# Reading the interface between a minibinder and a Ner DNA-binding domain

The binder covers a mostly helical surface of its target, where aromatic and sulfur-containing side chains lie beside a charged strip of arginine and glutamate. The target is a Ner winged helix-turn-helix DNA-binding domain-containing protein from Desulfovibrionaceae, and the binder is a helical miniprotein of 93 residues.

Target sequence: MSWQATKERAELGSKRCFYSMRIHEALRRNGRSAAVVAYEIGVSREAVSATILGKNHSERVLNALRSAGVPEKYLFDPRRVEAAGKEAAA

Starting binder: SYEEELLEIALRFLDLVEKYEKEGKLKKVLKEVLSPEVQQEIISKASNKNEVMLLKMKVAVEVIQKYQPKIAEEFKKIFEEYKAVLEKYEAAQ

All structures and binding outcomes here are computational estimates, and none has been measured. Each mutant is built from and compared with the parent sequence, meaning the best design so far.

## Beside target Met21 and Ser14

The first edit, Asn50Tyr, replaces a residue on binder helix 4 that only grazes target Met21. What it produces is tighter predicted binding, and it joins the parent sequence. The tyrosine packs against Met21, probably because its ring offers the methionine a broader nonpolar surface than a short amide can.

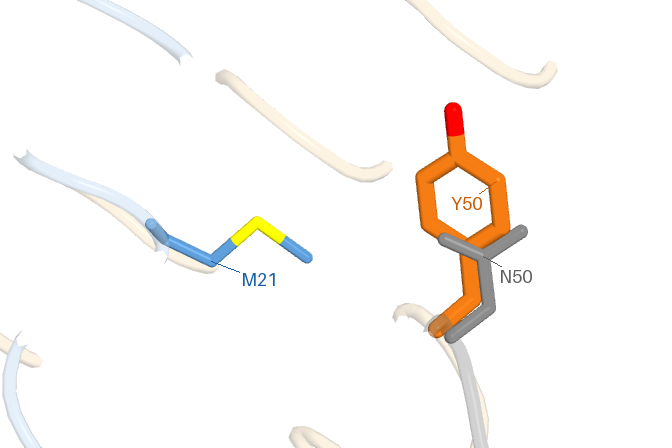
Asn50Tyr beside target Met21, with the old side chain in gray, the new one in orange and the target residue in blue. Dashes in these pictures mark polar contacts in a single prediction; the text follows the consensus of the predictions, so the two can differ.

Ser35Ala changes a binder loop residue that brushes target Ser14. In this mutant, predicted recognition of the target is better, so the edit is carried forward. Alanine touches Ser14 just as lightly, and the contacts do not explain the gain.

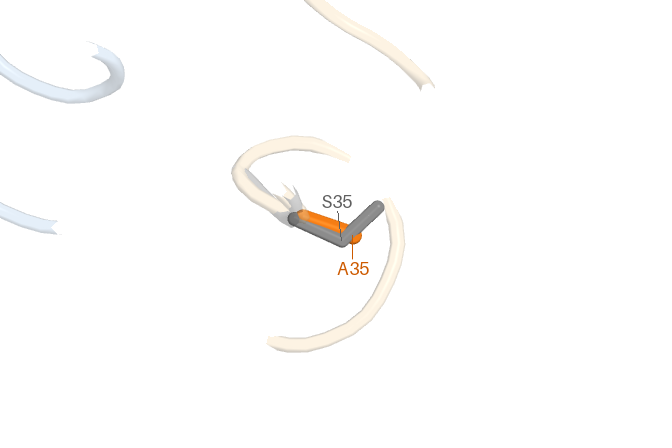
Ser35Ala, with no target residue near enough to be drawn.

## Along the target's arginines

Glu4Met, Leu14His and Tyr82Arg come together. Binder Glu4 forms a salt bridge with target Arg28, Leu14 lies against target Phe18, Tyr19 and Arg22, and Tyr82 skims target Met21. The computed verdict is strongly destabilizing for binding. The mutant cannot be placed on the target with confidence. Putting polar histidine into an aromatic patch is a plausible cause, but the edits cannot be separated.

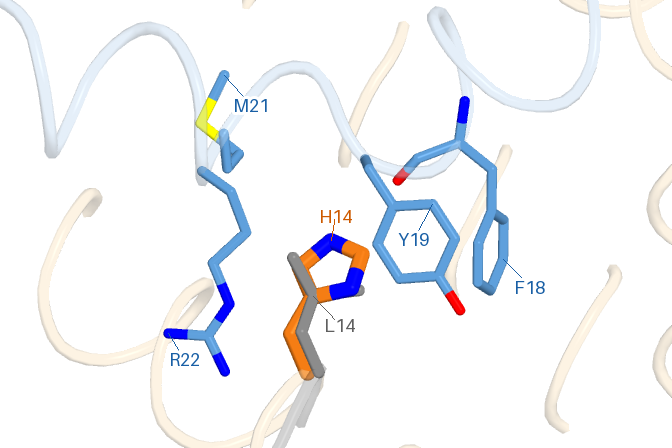
Leu14His with target Phe18, Tyr19, Met21 and Arg22.

Glu4Asp shortens the binder side chain that rests on target Arg28 and pairs with its charge. What results is essentially unaltered predicted binding, and the parent sequence keeps Glu4. Aspartate preserves both the packing and the salt bridge, so either length seems to serve.

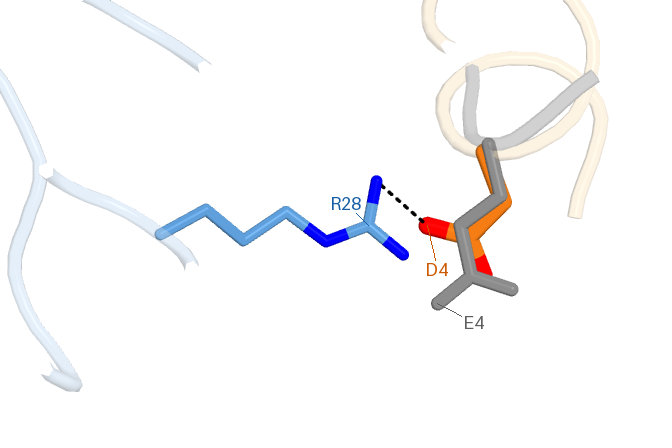
Glu4Asp beside target Arg28.

Asp15Glu lengthens another acid on binder helix 1, this one paired with target Arg22. Modelled recognition of the target is far poorer. The glutamate loses the salt bridge and hardly meets Arg22. Since the charge is unchanged, the extra methylene probably puts the carboxylate out of position.

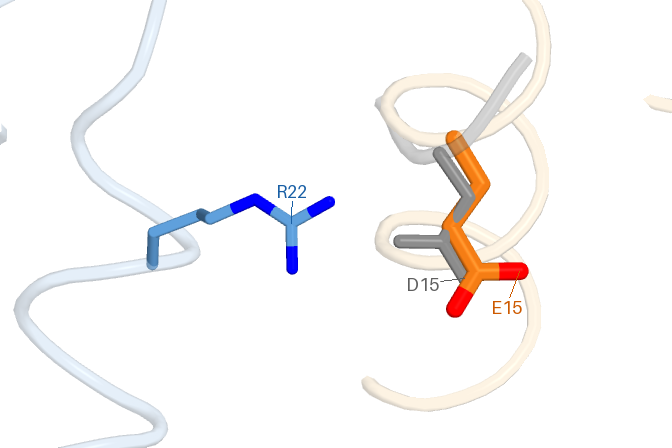
Asp15Glu beside target Arg22.

## Around target Phe18

Leu30Gln alters a residue on binder helix 2 that leans on target Phe18. The prediction classes the edit as destabilizing for binding. Glutamine leaves Phe18 and only brushes target Tyr19. Binder Glu21 gains a hydrogen bond to that tyrosine, while binder Pro36 loses target Glu11. The new polar bond apparently cannot make up for the lost hydrophobic cover.

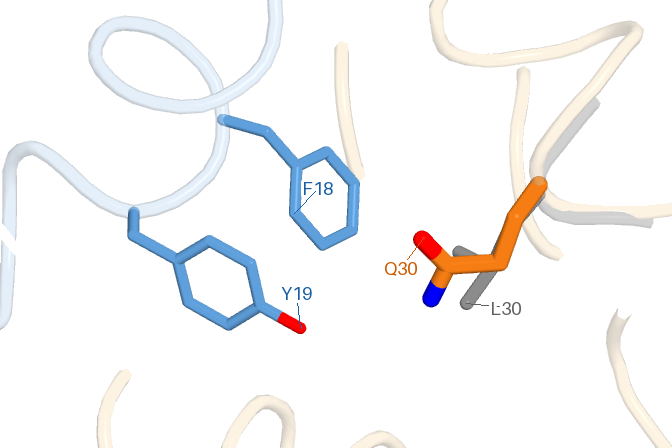
Leu30Gln with target Phe18 and Tyr19.

The next mutant combines Glu4Gln, Leu14Tyr and Val33Ala. In the parent sequence, Glu4 pairs with target Arg28, Leu14 spans target Phe18, Tyr19 and Arg22, and Val33 also touches Phe18. What the combination produces is much weaker predicted binding. Tyr14 keeps the leucine's partners, adds target Met21 and hydrogen-bonds to the backbone of Phe18 and Met21. However, Gln4 and Ala33 make no lasting contact, and binder Leu30 comes off Phe18. A loosened cluster around that ring may be responsible, though no single edit can be blamed.

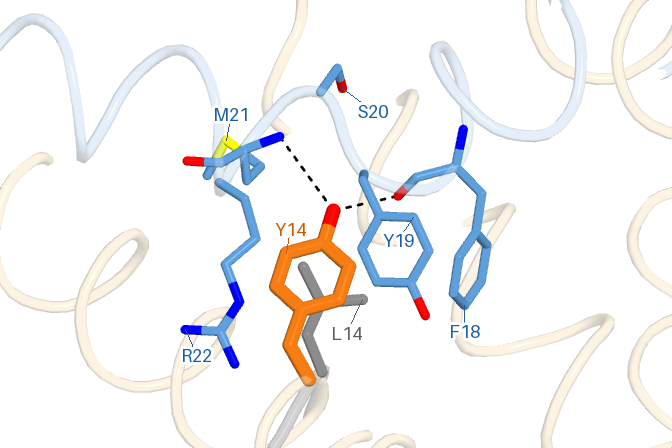
Leu14Tyr with target Phe18, Tyr19, Ser20, Met21 and Arg22.

Leu14Trp changes only the binder leucine that sits against target Phe18, Tyr19 and Arg22. In this mutant, recognition is predicted to be far poorer. Tryptophan touches both aromatic residues and hydrogen-bonds to the Phe18 backbone, but gives up Arg22. Neighboring contacts shift too: binder Val17 loses Phe18, for example, while binder Gln39 gains it. The indole seems too bulky for a space that suits leucine.

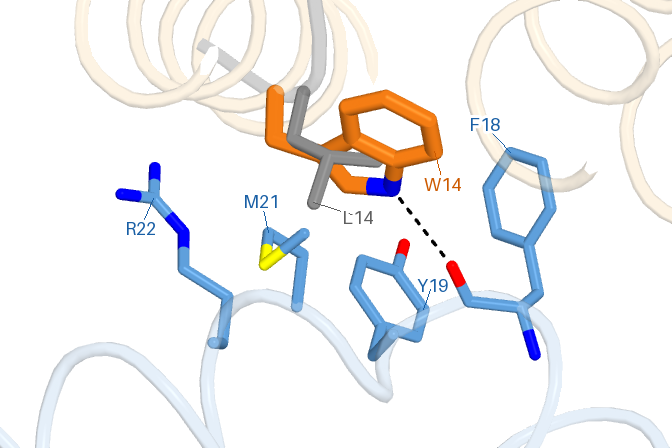
Leu14Trp with target Phe18, Tyr19, Met21 and Arg22.

Val17Phe puts a ring in place of a small binder side chain that touches target Phe18. The computed verdict is destabilizing for binding. Phenylalanine still meets Phe18, and binder Leu7 gains contact with target Arg28, but binder Leu30 loses the target ring. The larger residue probably crowds out its neighbor.

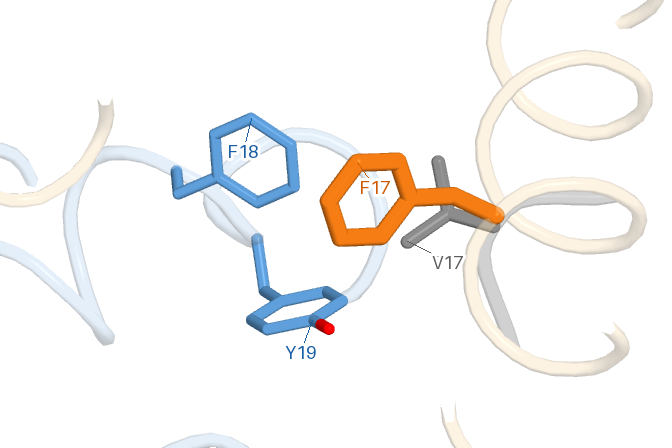
Val17Phe with target Phe18 and Tyr19.

## The rim and the charged strip

Pro36Thr, Gln39Leu and Lys49Ser are made together. Binder Pro36 rests on target Ala10 and Glu11, Gln39 on target Ser14, and Lys49 on target His24. What these edits yield is weaker predicted binding. Thr36 keeps only Ala10, Leu39 stays on Ser14, and Ser49 trades His24 for a faint touch on target Met21. Among other shifts, binder Ile43 moves from target Leu53 to Lys55. Thinner packing at the rim may explain the loss, but each edit's share is unknown.

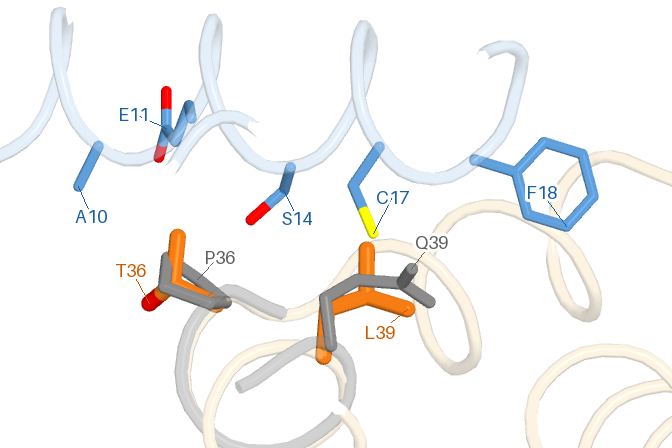
Pro36Thr and Gln39Leu with target Ala10, Glu11, Ser14, Cys17 and Phe18.

Asp15Asn removes the charge from a binder residue that forms a salt bridge with target Arg22. Predicted recognition remains intact, and the parent sequence stays as it is. Asparagine holds Arg22 through a hydrogen bond. Set beside Asp15Glu, this suggests that length matters more than charge here.

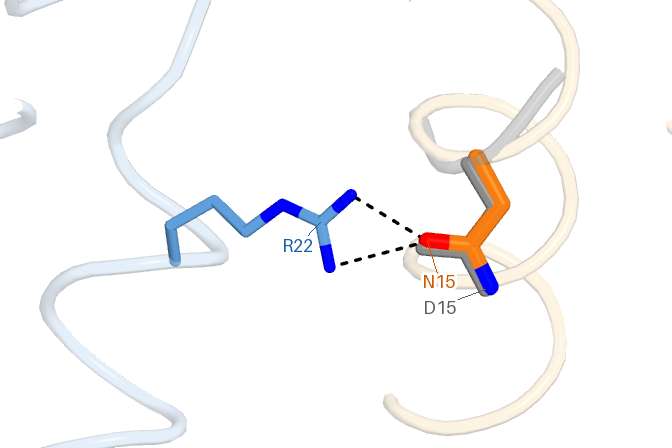
Asp15Asn beside target Arg22.

Glu4Tyr replaces the binder's acidic partner for target Arg28 with an aromatic residue. The edit is computed to be about neutral for binding and is not kept. Tyrosine lies against Arg28 without a salt bridge, so the charge pair appears dispensable, at least while packing remains.

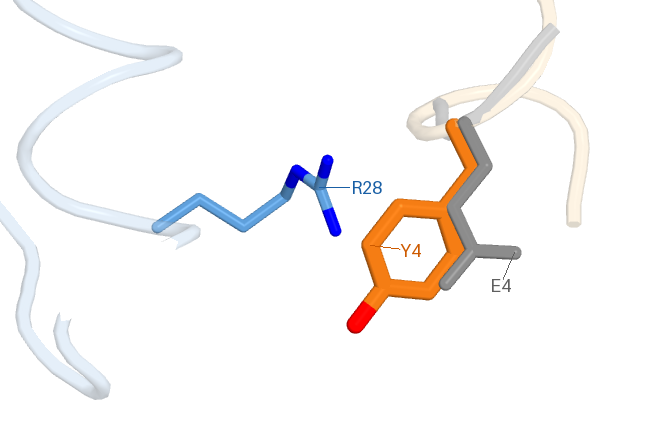
Glu4Tyr beside target Arg28.

Leu11Glu introduces an acid where the binder's leucine lies against target Glu25. What it brings is weaker binding in the model. The new glutamate forms a salt bridge with target Arg22 but sits close to the negative charge of Glu25. Binder Leu7 also loses Glu25, and binder Glu18 loses target Tyr19. Repulsion and lost packing likely outweigh the added charge pair.

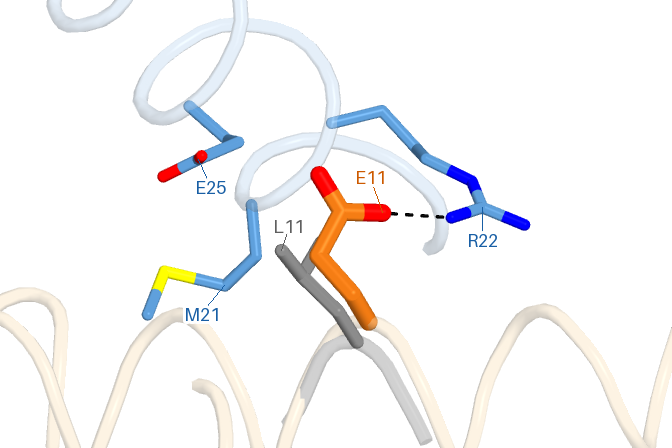
Leu11Glu with target Met21, Arg22 and Glu25.

Pro36Val changes the residue on binder helix 3 that covers target Ala10 and Glu11. In this mutant, expected recognition is about the same, and proline is retained. Valine covers the same residues, suggesting that another compact nonpolar side chain can do the job.

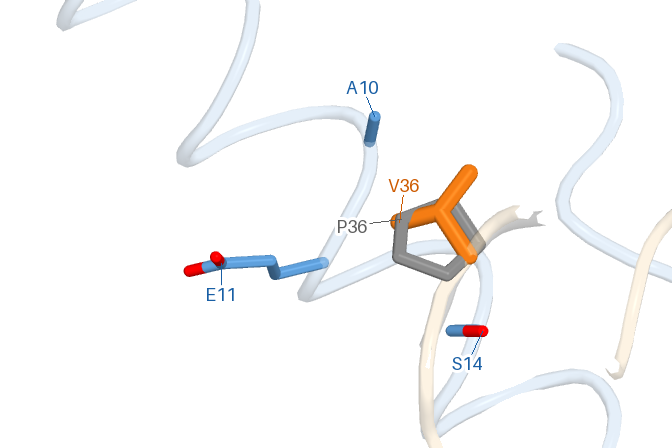
Pro36Val with target Ala10, Glu11 and Ser14.

## From target Phe18 toward Cys17 and Leu53

One mutant carries Leu14Glu, Ile43Phe and Lys56Arg. Binder Leu14 contacts target Phe18, Tyr19 and Arg22, and Ile43 contacts target Cys17 and Leu53. Binder Lys56 lies against Cys17 and Phe18, hydrogen-bonding to their backbone and to target Ser20. The predicted effect is destabilizing for binding. Glu14 retains only Tyr19, Phe43 adds target Lys55, and Arg56 keeps the packing but hydrogen-bonds to target Ser14 instead. Losing the leucine's fit would agree with the other mutants at position 14, although the accompanying edits may contribute.

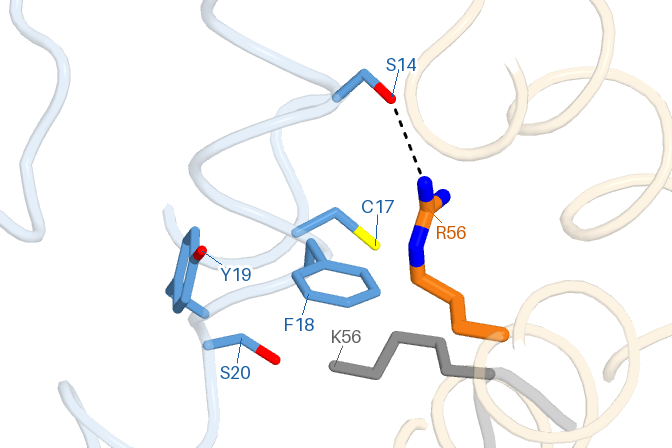
Lys56Arg with target Ser14, Cys17, Phe18, Tyr19 and Ser20.

Val17Met swaps the binder valine on target Phe18 for a longer, flexible side chain. What this produces is far weaker predicted binding. Methionine keeps the Phe18 contact, but binder Leu30 loses it, and binder Glu18 parts from target Tyr19. As with phenylalanine, extra size seems to displace Leu30, though the contacts do not clearly explain why methionine costs more.

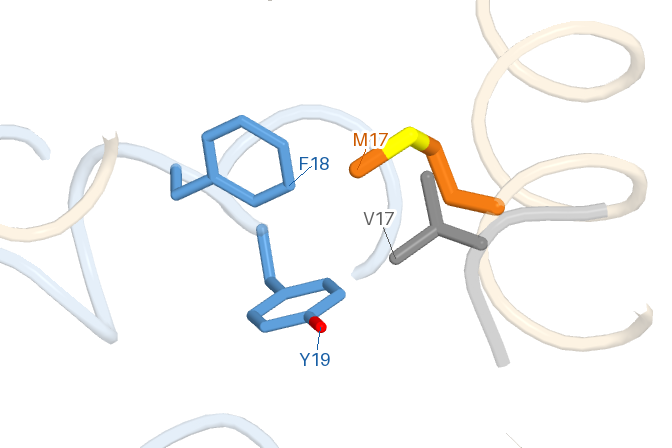
Val17Met with target Phe18 and Tyr19.

Ile43Leu, Lys56Gly and Ile64Ala come as a set. Binder Ile43 touches target Cys17 and Leu53, Lys56 has its packing and hydrogen bonds around target Cys17, Phe18 and Ser20, and Ile64 has no consistent target contact. In this mutant, predicted recognition is better, and it becomes the parent sequence. Leu43 keeps the isoleucine's partners and adds target Lys55, Gly56 scarcely reaches Phe18, and Ala64 stays out of the interface. Elsewhere, binder Phe13, Glu18 and Lys49 gain packing on target Phe18, Tyr74 and Met21 respectively, while binder Leu7 loses target Glu25. Removing the lysine may let the surfaces settle together and avoid the cost of burying a charge, but no mutant isolates any of these edits.

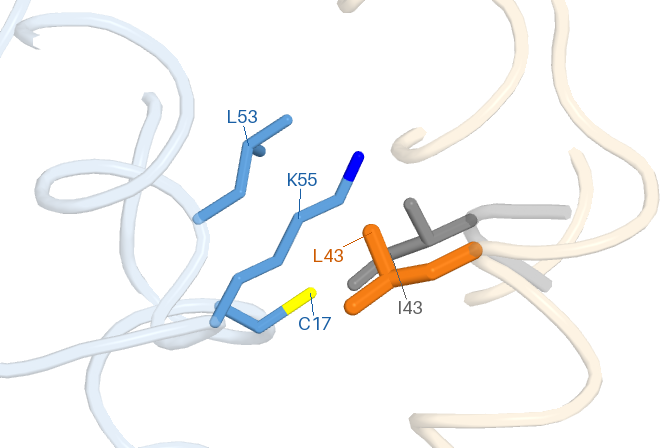
Ile43Leu with target Cys17, Leu53 and Lys55.

## The whole interface

The best design carries Ser35Ala, Ile43Leu, Asn50Tyr, Lys56Gly and Ile64Ala. Its predicted binding is far better than that of the starting binder, and its interface is modelled with confidence.

Final binder: SYEEELLEIALRFLDLVEKYEKEGKLKKVLKEVLAPEVQQEILSKASNKYEVMLLGMKVAVEVAQKYQPKIAEEFKKIFEEYKAVLEKYEAAQ

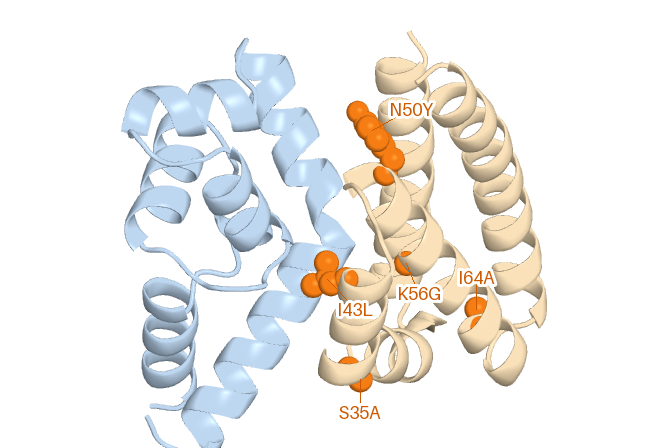
The final complex, with the target in pale blue, the binder in pale orange and the side chains that differ from the start as orange spheres.

The predictions favor a closely fitted hydrophobic cluster around target Phe18, with leucine at binder positions 14 and 30 and a small valine at 17, joined by binder Phe13, Val33 and Leu34. Target Met21 is best served by tyrosine at binder position 50, alongside binder Leu7, Ala10 and Met53. Target Arg22 suits a short aspartate or asparagine at position 15, with binder Glu18 also pairing with it. Binder Ala35 is favored for unclear reasons, and Leu43, Gly56 and Ala64 are supported only as a group.

The binder's edges allow more choice: glutamate, aspartate or tyrosine at position 4, and proline or valine at 36. The predictions argue against bulky and probably polar replacements at 14, larger side chains at 17, a polar one at 30, a longer acid at 15, and a negative charge at 11 facing target Glu25. On this surface, they favor preserving nonpolar fit over adding a hydrogen bond or salt bridge that disturbs it.